# Designing a minibinder against small ribosomal subunit protein uS8

The target is bacterial small ribosomal subunit protein uS8: MHYDLLAKIKNAQSARKESLVTRFSKSDFEVAKILAEAGYVKDVQKRVSGHKSFIEIKLSYRGKQPGLLGFRIISKPSRRLYEGYRNLRPVKQGYGLAVLSTPKGILSNKEARKAKVGGEYLAEVW

The starting minibinder is: GRARELARRLFRRYGGRDLSDEDYRFFQRFLDSLDDDLDGDEAEDAALLFFRELDERKKKKKKKQ

Structure prediction before any mutation:
Amino acid sequence: MHYDLLAKIKNAQSARKESLVTRFSKSDFEVAKILAEAGYVKDVQKRVSGHKSFIEIKLSYRGKQPGLLGFRIISKPSRRLYEGYRNLRPVKQGYGLAVLSTPKGILSNKEARKAKVGGEYLAEVW
Amino acid sequence: GRARELARRLFRRYGGRDLSDEDYRFFQRFLDSLDDDLDGDEAEDAALLFFRELDERKKKKKKKQ
């Protein structure tokens, strides 16, 4: 699910693709929007065709470097991990971000601190 | 592979005889963007997004002429 999306983005970047079109899920779309807002991908749109919906992600490159350099899955179905907003620490010394599932929706670590909510600590990206 | 077979089927049905070389190149880039995990029905639905965009491009071209 969330790690599938991040892995698919990494794979598409490794193939130097301009974009990626994958099946829609609300959670994946919210994660992808956080990535776009933070600049890891260029743009994210929901696309509807027939009775199905898709996420279209336009990939970002800065010269030789892909926009998404790496990620780490934190909370897993076998072991869910939750954090309070006061316990959120910088990711990669501030160069990355964390993604959380909170009562106010899927948020970055910065958004979660501003909204003063904690939640399930899904992943870190850089 | 599967993307080429899909392209041939959909192109025969929707593409017509008047696709420019530019439209073919755009179609190939679109097919390259499709997630490999899409099943046949999903891939067909996703590929129809291209043909809608192609139709819109043709309408704009005629309006400007």

All structures and binding effects here are computed estimates, and it would take experiments to confirm them.

## L38N/L49H

What does L38N/L49H do to predicted affinity? It lowers it sharply. In the starting design, binder L38 rests against target R23 and F54, and binder L49 against target R47 and S49. The mutant cannot be placed on the target with confidence. Polar side chains probably replace this packing poorly, though we cannot separate the swaps. The starting design remains the incumbent, our best so far.

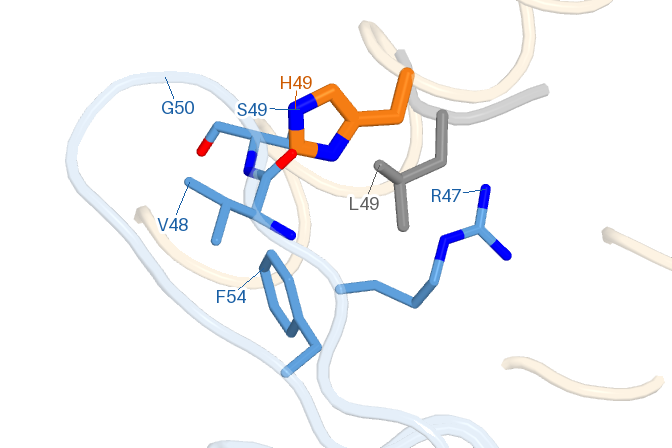
L49H is laid onto the earlier pose, with the old side chain gray, the new one orange and target R47, V48, S49 and F54 blue. Dashes in these pictures mark polar contacts in a single prediction; some don't hold up in repeat predictions, and the text doesn't count them.

## S33W/A46W

Can S33W/A46W out-bind the incumbent? No, it is predicted to fall far short. Binder S33, in helix 2, lies against target S19 and hydrogen-bonds backbone to backbone with target V21. Binder A46, in helix 3, touches target F54. With tryptophans there, no reliable complex emerges, suggesting that at least one site lacks room for so large a ring.

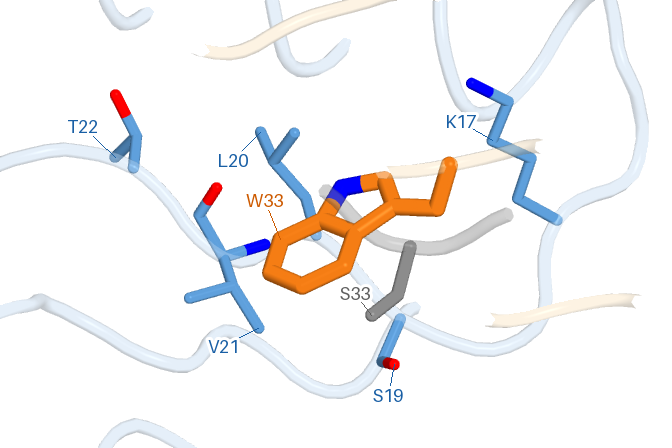
S33W is overlaid on the earlier pose beside target S19, L20 and V21.

## R13E/D45E/L48N/L49I

Is R13E/D45E/L48N/L49I likely to make the binder stickier? Yes, it is predicted to be stickier, and it becomes the incumbent. In helix 3, the longer E45 gives up aspartate's salt bridge to target K52 but adds packing and a hydrogen bond at target S49. Binder I49 keeps leucine's contacts and also reaches target V48 and F54, so its branched shape may suit this strand surface better.

Binder residue 13 has no lasting contact and residue 48 only grazes target S49, before and after. Elsewhere, binder R29 gains packing on target E18, and binder E42 on target F54. The swaps at 45 and 49 are plausible contributors, but neither is tested alone.

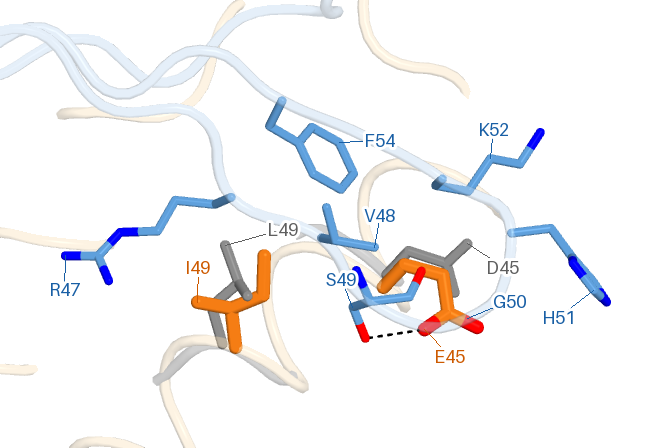
D45E and L49I are shown with target R47, V48, S49, K52 and F54.

## S33I/N48S

Could you say whether S33I/N48S is likely to hurt the interaction? Yes, it is expected to hurt badly. Binder I33 keeps serine's contacts and adds packing on target V21, while binder S48 gains a hydrogen bond to target S49. However, binder R29 loses its salt bridge and packing with target E18, and binder E53 now sits near the like charge of target E56. The bulkier residue 33 may shift helix 2, at a cost that outweighs the local gains.

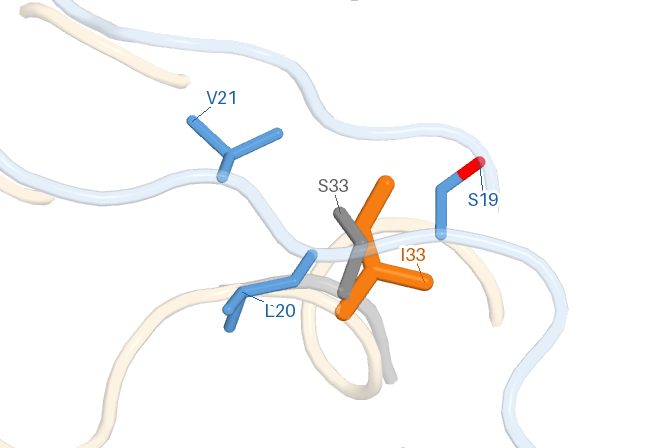
S33I appears beside target S19, L20 and V21.

## G1S/E53D

What is your verdict on G1S/E53D: tighter, looser or the same? Tighter, by prediction, and both swaps carry forward. Binder residue 1 makes no lasting contact either way. In helix 3, E53 has no steady partner, whereas D53 forms a salt bridge with target R47. The shorter acid seems to place its charge better, although a contribution from G1S cannot be excluded.

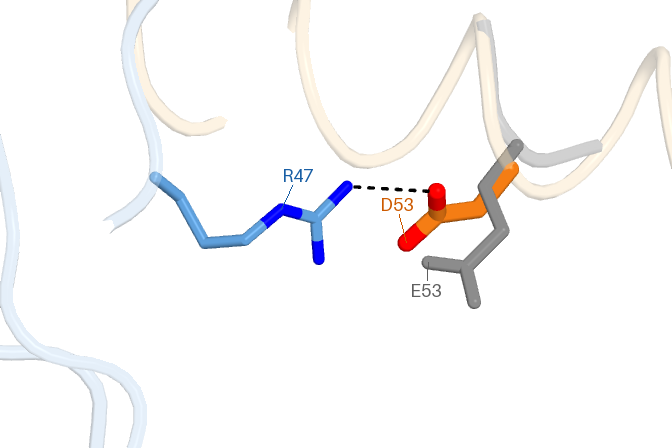
E53D is shown with target R47.

## R4M/L34R

Tell me, what does R4M/L34R do to affinity? It greatly lowers the computed affinity. Methionine removes the binder's positive charge near target K17, which ought to be welcome. Binder loop residue 34 only brushes target V21, as either leucine or arginine. These contacts do not explain the loss.

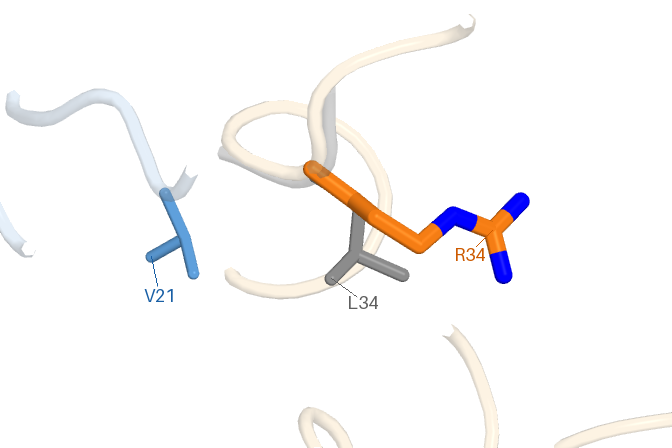
L34R appears next to target V21.

## D35T/D37K

Can D35T/D37K bind better than the incumbent? No, the prediction puts it far behind, with no trustworthy placement on the target. Both aspartates in the binder's loop form salt bridges with target K8. Binder D35 also hydrogen-bonds to target T22 and the V21 backbone, and binder D37 has a backbone hydrogen bond with target R23. Removing both acids and bringing a lysine toward K8 probably turns attraction into repulsion.

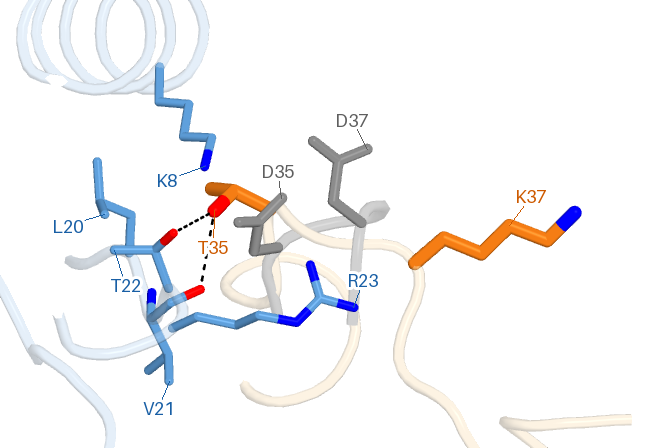
D35T and D37K are shown with target K8, V21, T22 and R23.

## R29N/I49Q

Should R29N/I49Q make the binder stickier? No, it is predicted to be less sticky. Binder N29 trades the salt bridge with target E18 for a hydrogen bond. Binder Q49 still touches target R47 but leaves V48, S49 and F54, and binder R52 moves its hydrogen bond from the target's V48 backbone to S49. Weaker charge pairing and thinner packing could both contribute, despite a new contact between binder S33 and target L20.

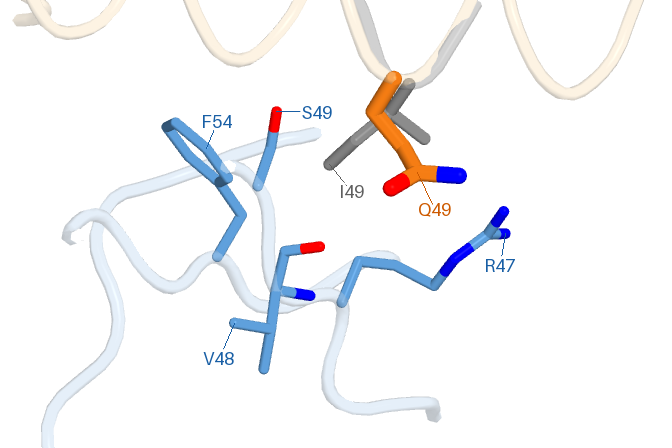
I49Q appears among target R47, V48, S49 and F54.

## L34Y/L38P

Would you expect L34Y/L38P to harm the interaction? Yes, the modelled harm is large, and the mutant finds no dependable pose. In the incumbent's loop, L34 merely skims target V21, while L38 sits against target R23 and F54. Proline would shorten that reach and constrain the backbone, though the tyrosine may share the blame.

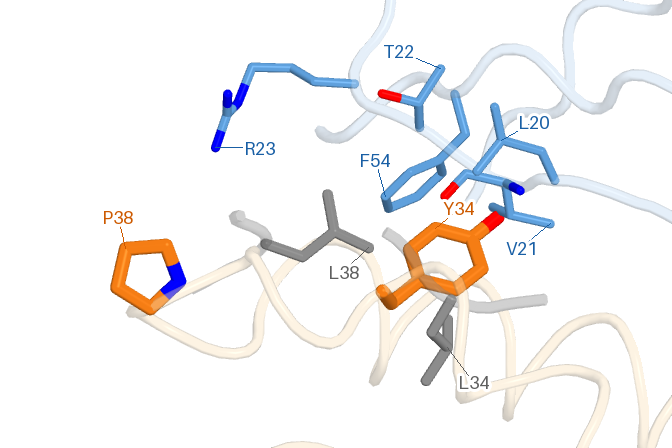
L38P and L34Y are laid onto the earlier pose near target V21, R23 and F54.

## L38F/D39V/I49V/R52I

Tighter, looser or the same for L38F/D39V/I49V/R52I? Much looser, as computed. Binder F38 keeps leucine's contacts and spreads onto target V21 and T22, while binder residue 39 still only grazes target R23. The smaller V49 retains just target R47, and I52 loses arginine's hydrogen bond to the target's V48 backbone. Binder E42 also leaves target F54, although binder D41 gains a salt bridge with target K52. The losses along helix 3 may outweigh the gains.

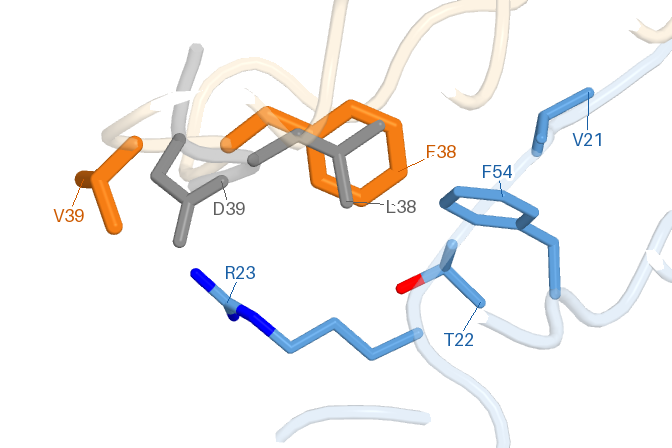
L38F and D39V are shown with target V21, T22, R23 and F54.

## R4V/D32Y/L34I/D53A

How does R4V/D32Y/L34I/D53A change affinity? The predicted affinity drops steeply. Binder V4 removes the like charge near target K17, binder Y32 keeps the backbone hydrogen bond to that lysine, and binder residue 34 remains marginal. Binder A53, however, loses the salt bridge to target R47, and binder I49 slips off target V48. This fits a useful role for D53 without isolating it.

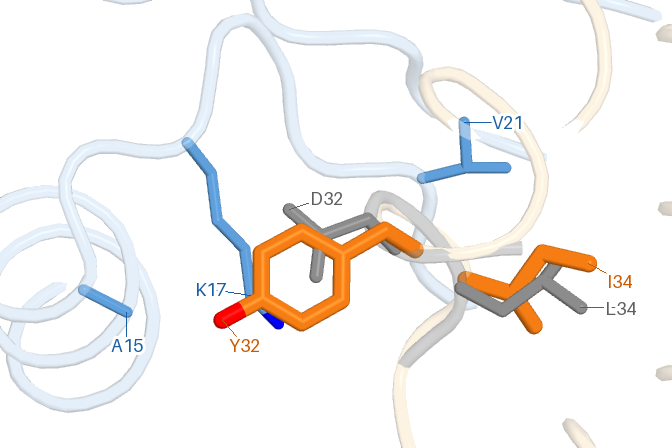
D32Y and L34I appear with target A15, K17 and V21.

## E56A/K63A

Can E56A/K63A out-bind the incumbent? No, it roughly ties in the prediction, so the incumbent stays. Neither of these helix 3 positions holds the target before or after, and their charges appear dispensable together.

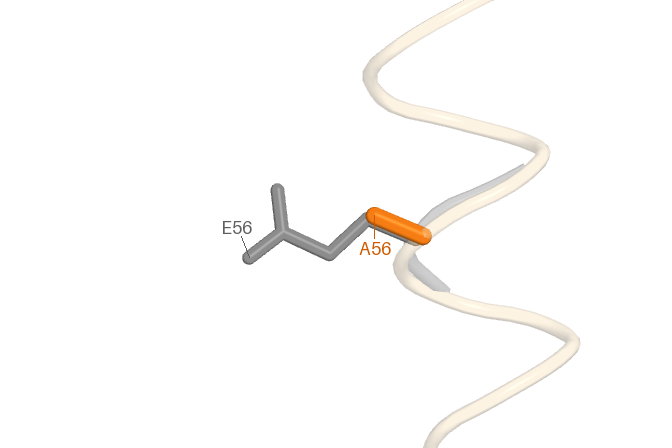
E56A is shown with no target residue near enough to draw.

## L38E/E45R

Is L38E/E45R likely to give a stickier binder? No, it is expected to be far less sticky, and its position on the target is uncertain. One swap puts a charge where binder L38 meets target R23 and F54. The other replaces the acid that hydrogen-bonds to target S49 with a positive side chain beside target K52. Either could plausibly disrupt the interface.

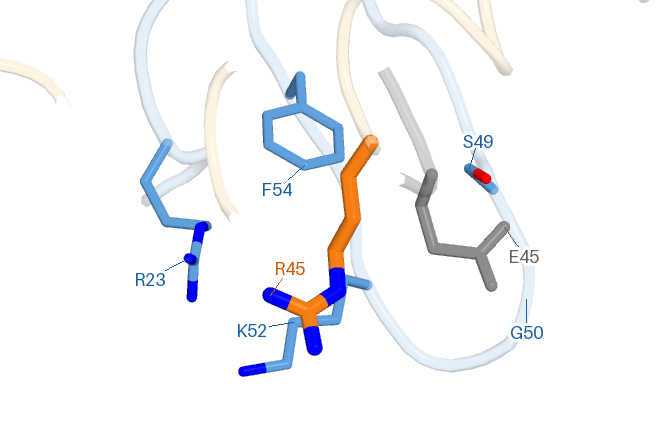
E45R appears with target R23, S49, K52 and F54.

## D35N/D37T

Could you tell me whether D35N/D37T is likely to hurt? Yes, it is predicted to weaken binding. These neutral loop residues preserve the backbone hydrogen bonds with target V21 and R23, and N35 packs against target K8, L20 and T22. Gone are the salt bridges to K8 and the hydrogen bond to T22. Similar shape seems enough to hold the pose, with negative charge probably adding strength.

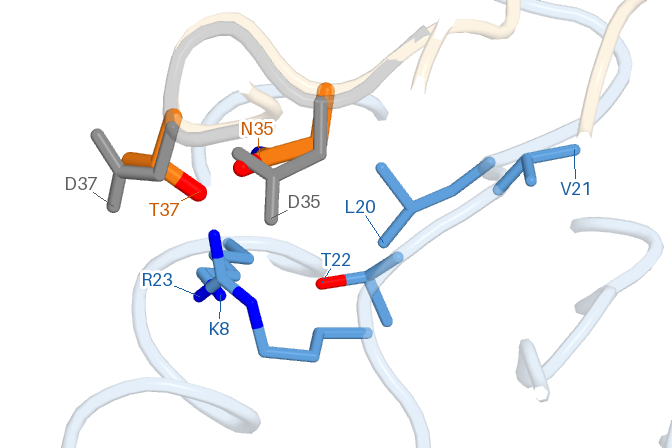
D35N and D37T are shown with target K8, L20, V21, T22 and R23.

## E45D/N48L/I49L/D53E

Your verdict on E45D/N48L/I49L/D53E: tighter, looser or unchanged? Far looser, according to the prediction. These swaps return helix 3 to its starting sequence. Binder D45 regains the salt bridge with target K52 but has less contact with target S49. Binder L49 loses target V48 and F54, binder E53 loses target R47, and binder residue 48 stays peripheral. Because S1 and E13 remain in the binder, the result supports the helix 3 swaps, as a group, as a source of the earlier gains.

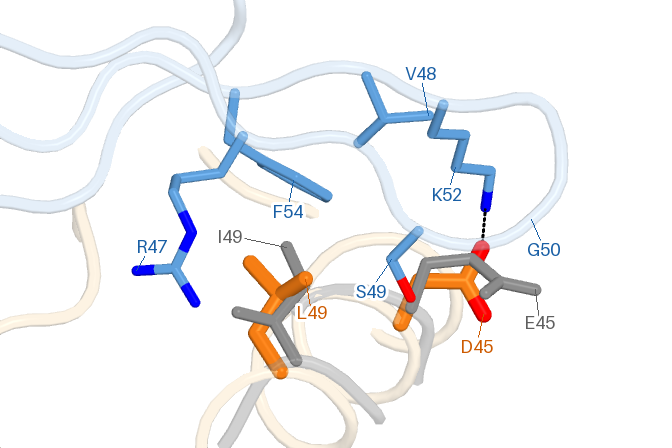
E45D and I49L appear with target R47, V48, S49, K52 and F54.

## L6V/K64A

What does L6V/K64A do to affinity? It raises the predicted affinity, and this mutant becomes the incumbent. Binder residue 6 lies in helix 1 and residue 64 near the end of helix 3, and neither has a steady target contact in either form. An effect through the binder's own fold is conceivable, but the contacts offer no explanation.

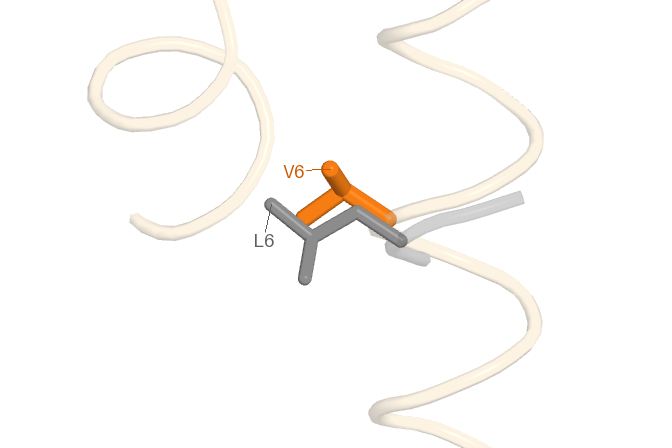
L6V is shown with no target residue within drawing distance.

## D18F/L19D/E42D/A46L

Can D18F/L19D/E42D/A46L beat the incumbent? No, its modelled binding falls short. Binder loop residues 18 and 19 make no lasting contact. The shorter D42 keeps the salt bridge to target R23 and adds another to target K52, but no longer packs against R23. Binder L46 reaches target V21 as well as F54, and binder D39 gains a salt bridge with target R23. The added contacts do not account for the decline, whose cause might lie within the binder.

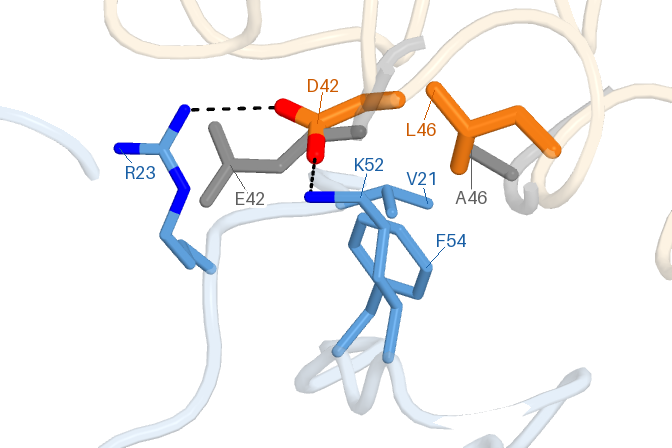
E42D and A46L appear with target V21, R23, K52 and F54.

## Y24G/A47L

Is Y24G/A47L likely to add stickiness? No, predicted binding is about unchanged, and the swaps are not kept. Neither binder residue 24, in helix 2, nor residue 47, in helix 3, steadily touches the target before or after, which may be why they tolerate the change.

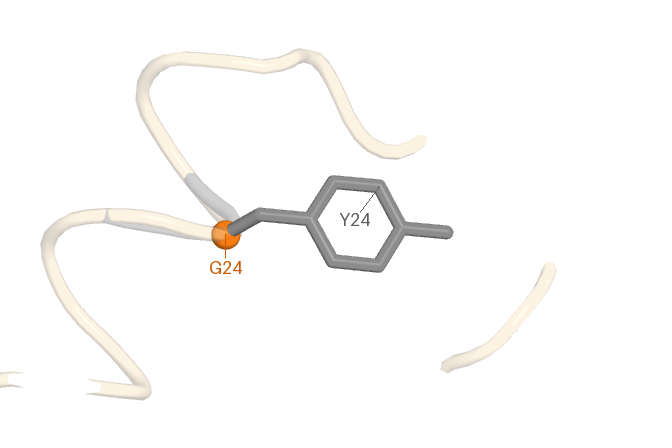
Y24G is shown with no target residue close enough to include.

## What does this target want from a binder?

The best design overall carries G1S/L6V/R13E/D45E/L48N/L49I/E53D/K64A. It has a confidently modelled interface and is predicted to bind far better than the start.

Its sequence is: SRAREVARRLFREYGGRDLSDEDYRFFQRFLDSLDDDLDGDEAEEAANIFFRDLDERKKKKKKAQ

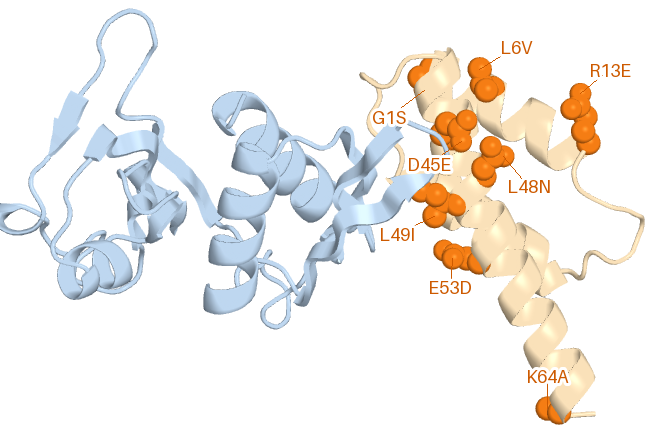
The final complex shows the target in pale blue and the binder in pale orange, with side chains that differ from the start as orange spheres.

The predictions favor charge pairing around a snug patch on the target's strands. In the binder's loop, they favor acidic D35 and D37 facing target K8, and leucine at 38 against target R23 and F54. In helix 2, they favor R29 paired with target E18 and a small S33 whose backbone meets target V21.

Along helix 3, the favored set has E42 at target R23, E45 at target S49, a small A46 on target F54, and hydrophobic I49 spanning target R47, V48, S49 and F54. Binder R52 reaches the target's V48 backbone, and the short acid D53 pairs with target R47.

The predictions disfavor bulk at binder positions 33 and 46, loss of the acids at 35 and 37, replacement of L38, a positive charge at 45, and polar or smaller residues at 49. Every mutant that replaces binder L34 also fares much worse, despite its slight contact. All these swaps come in combinations, so each preference is an inference, and extra contacts alone do not ensure better predicted binding.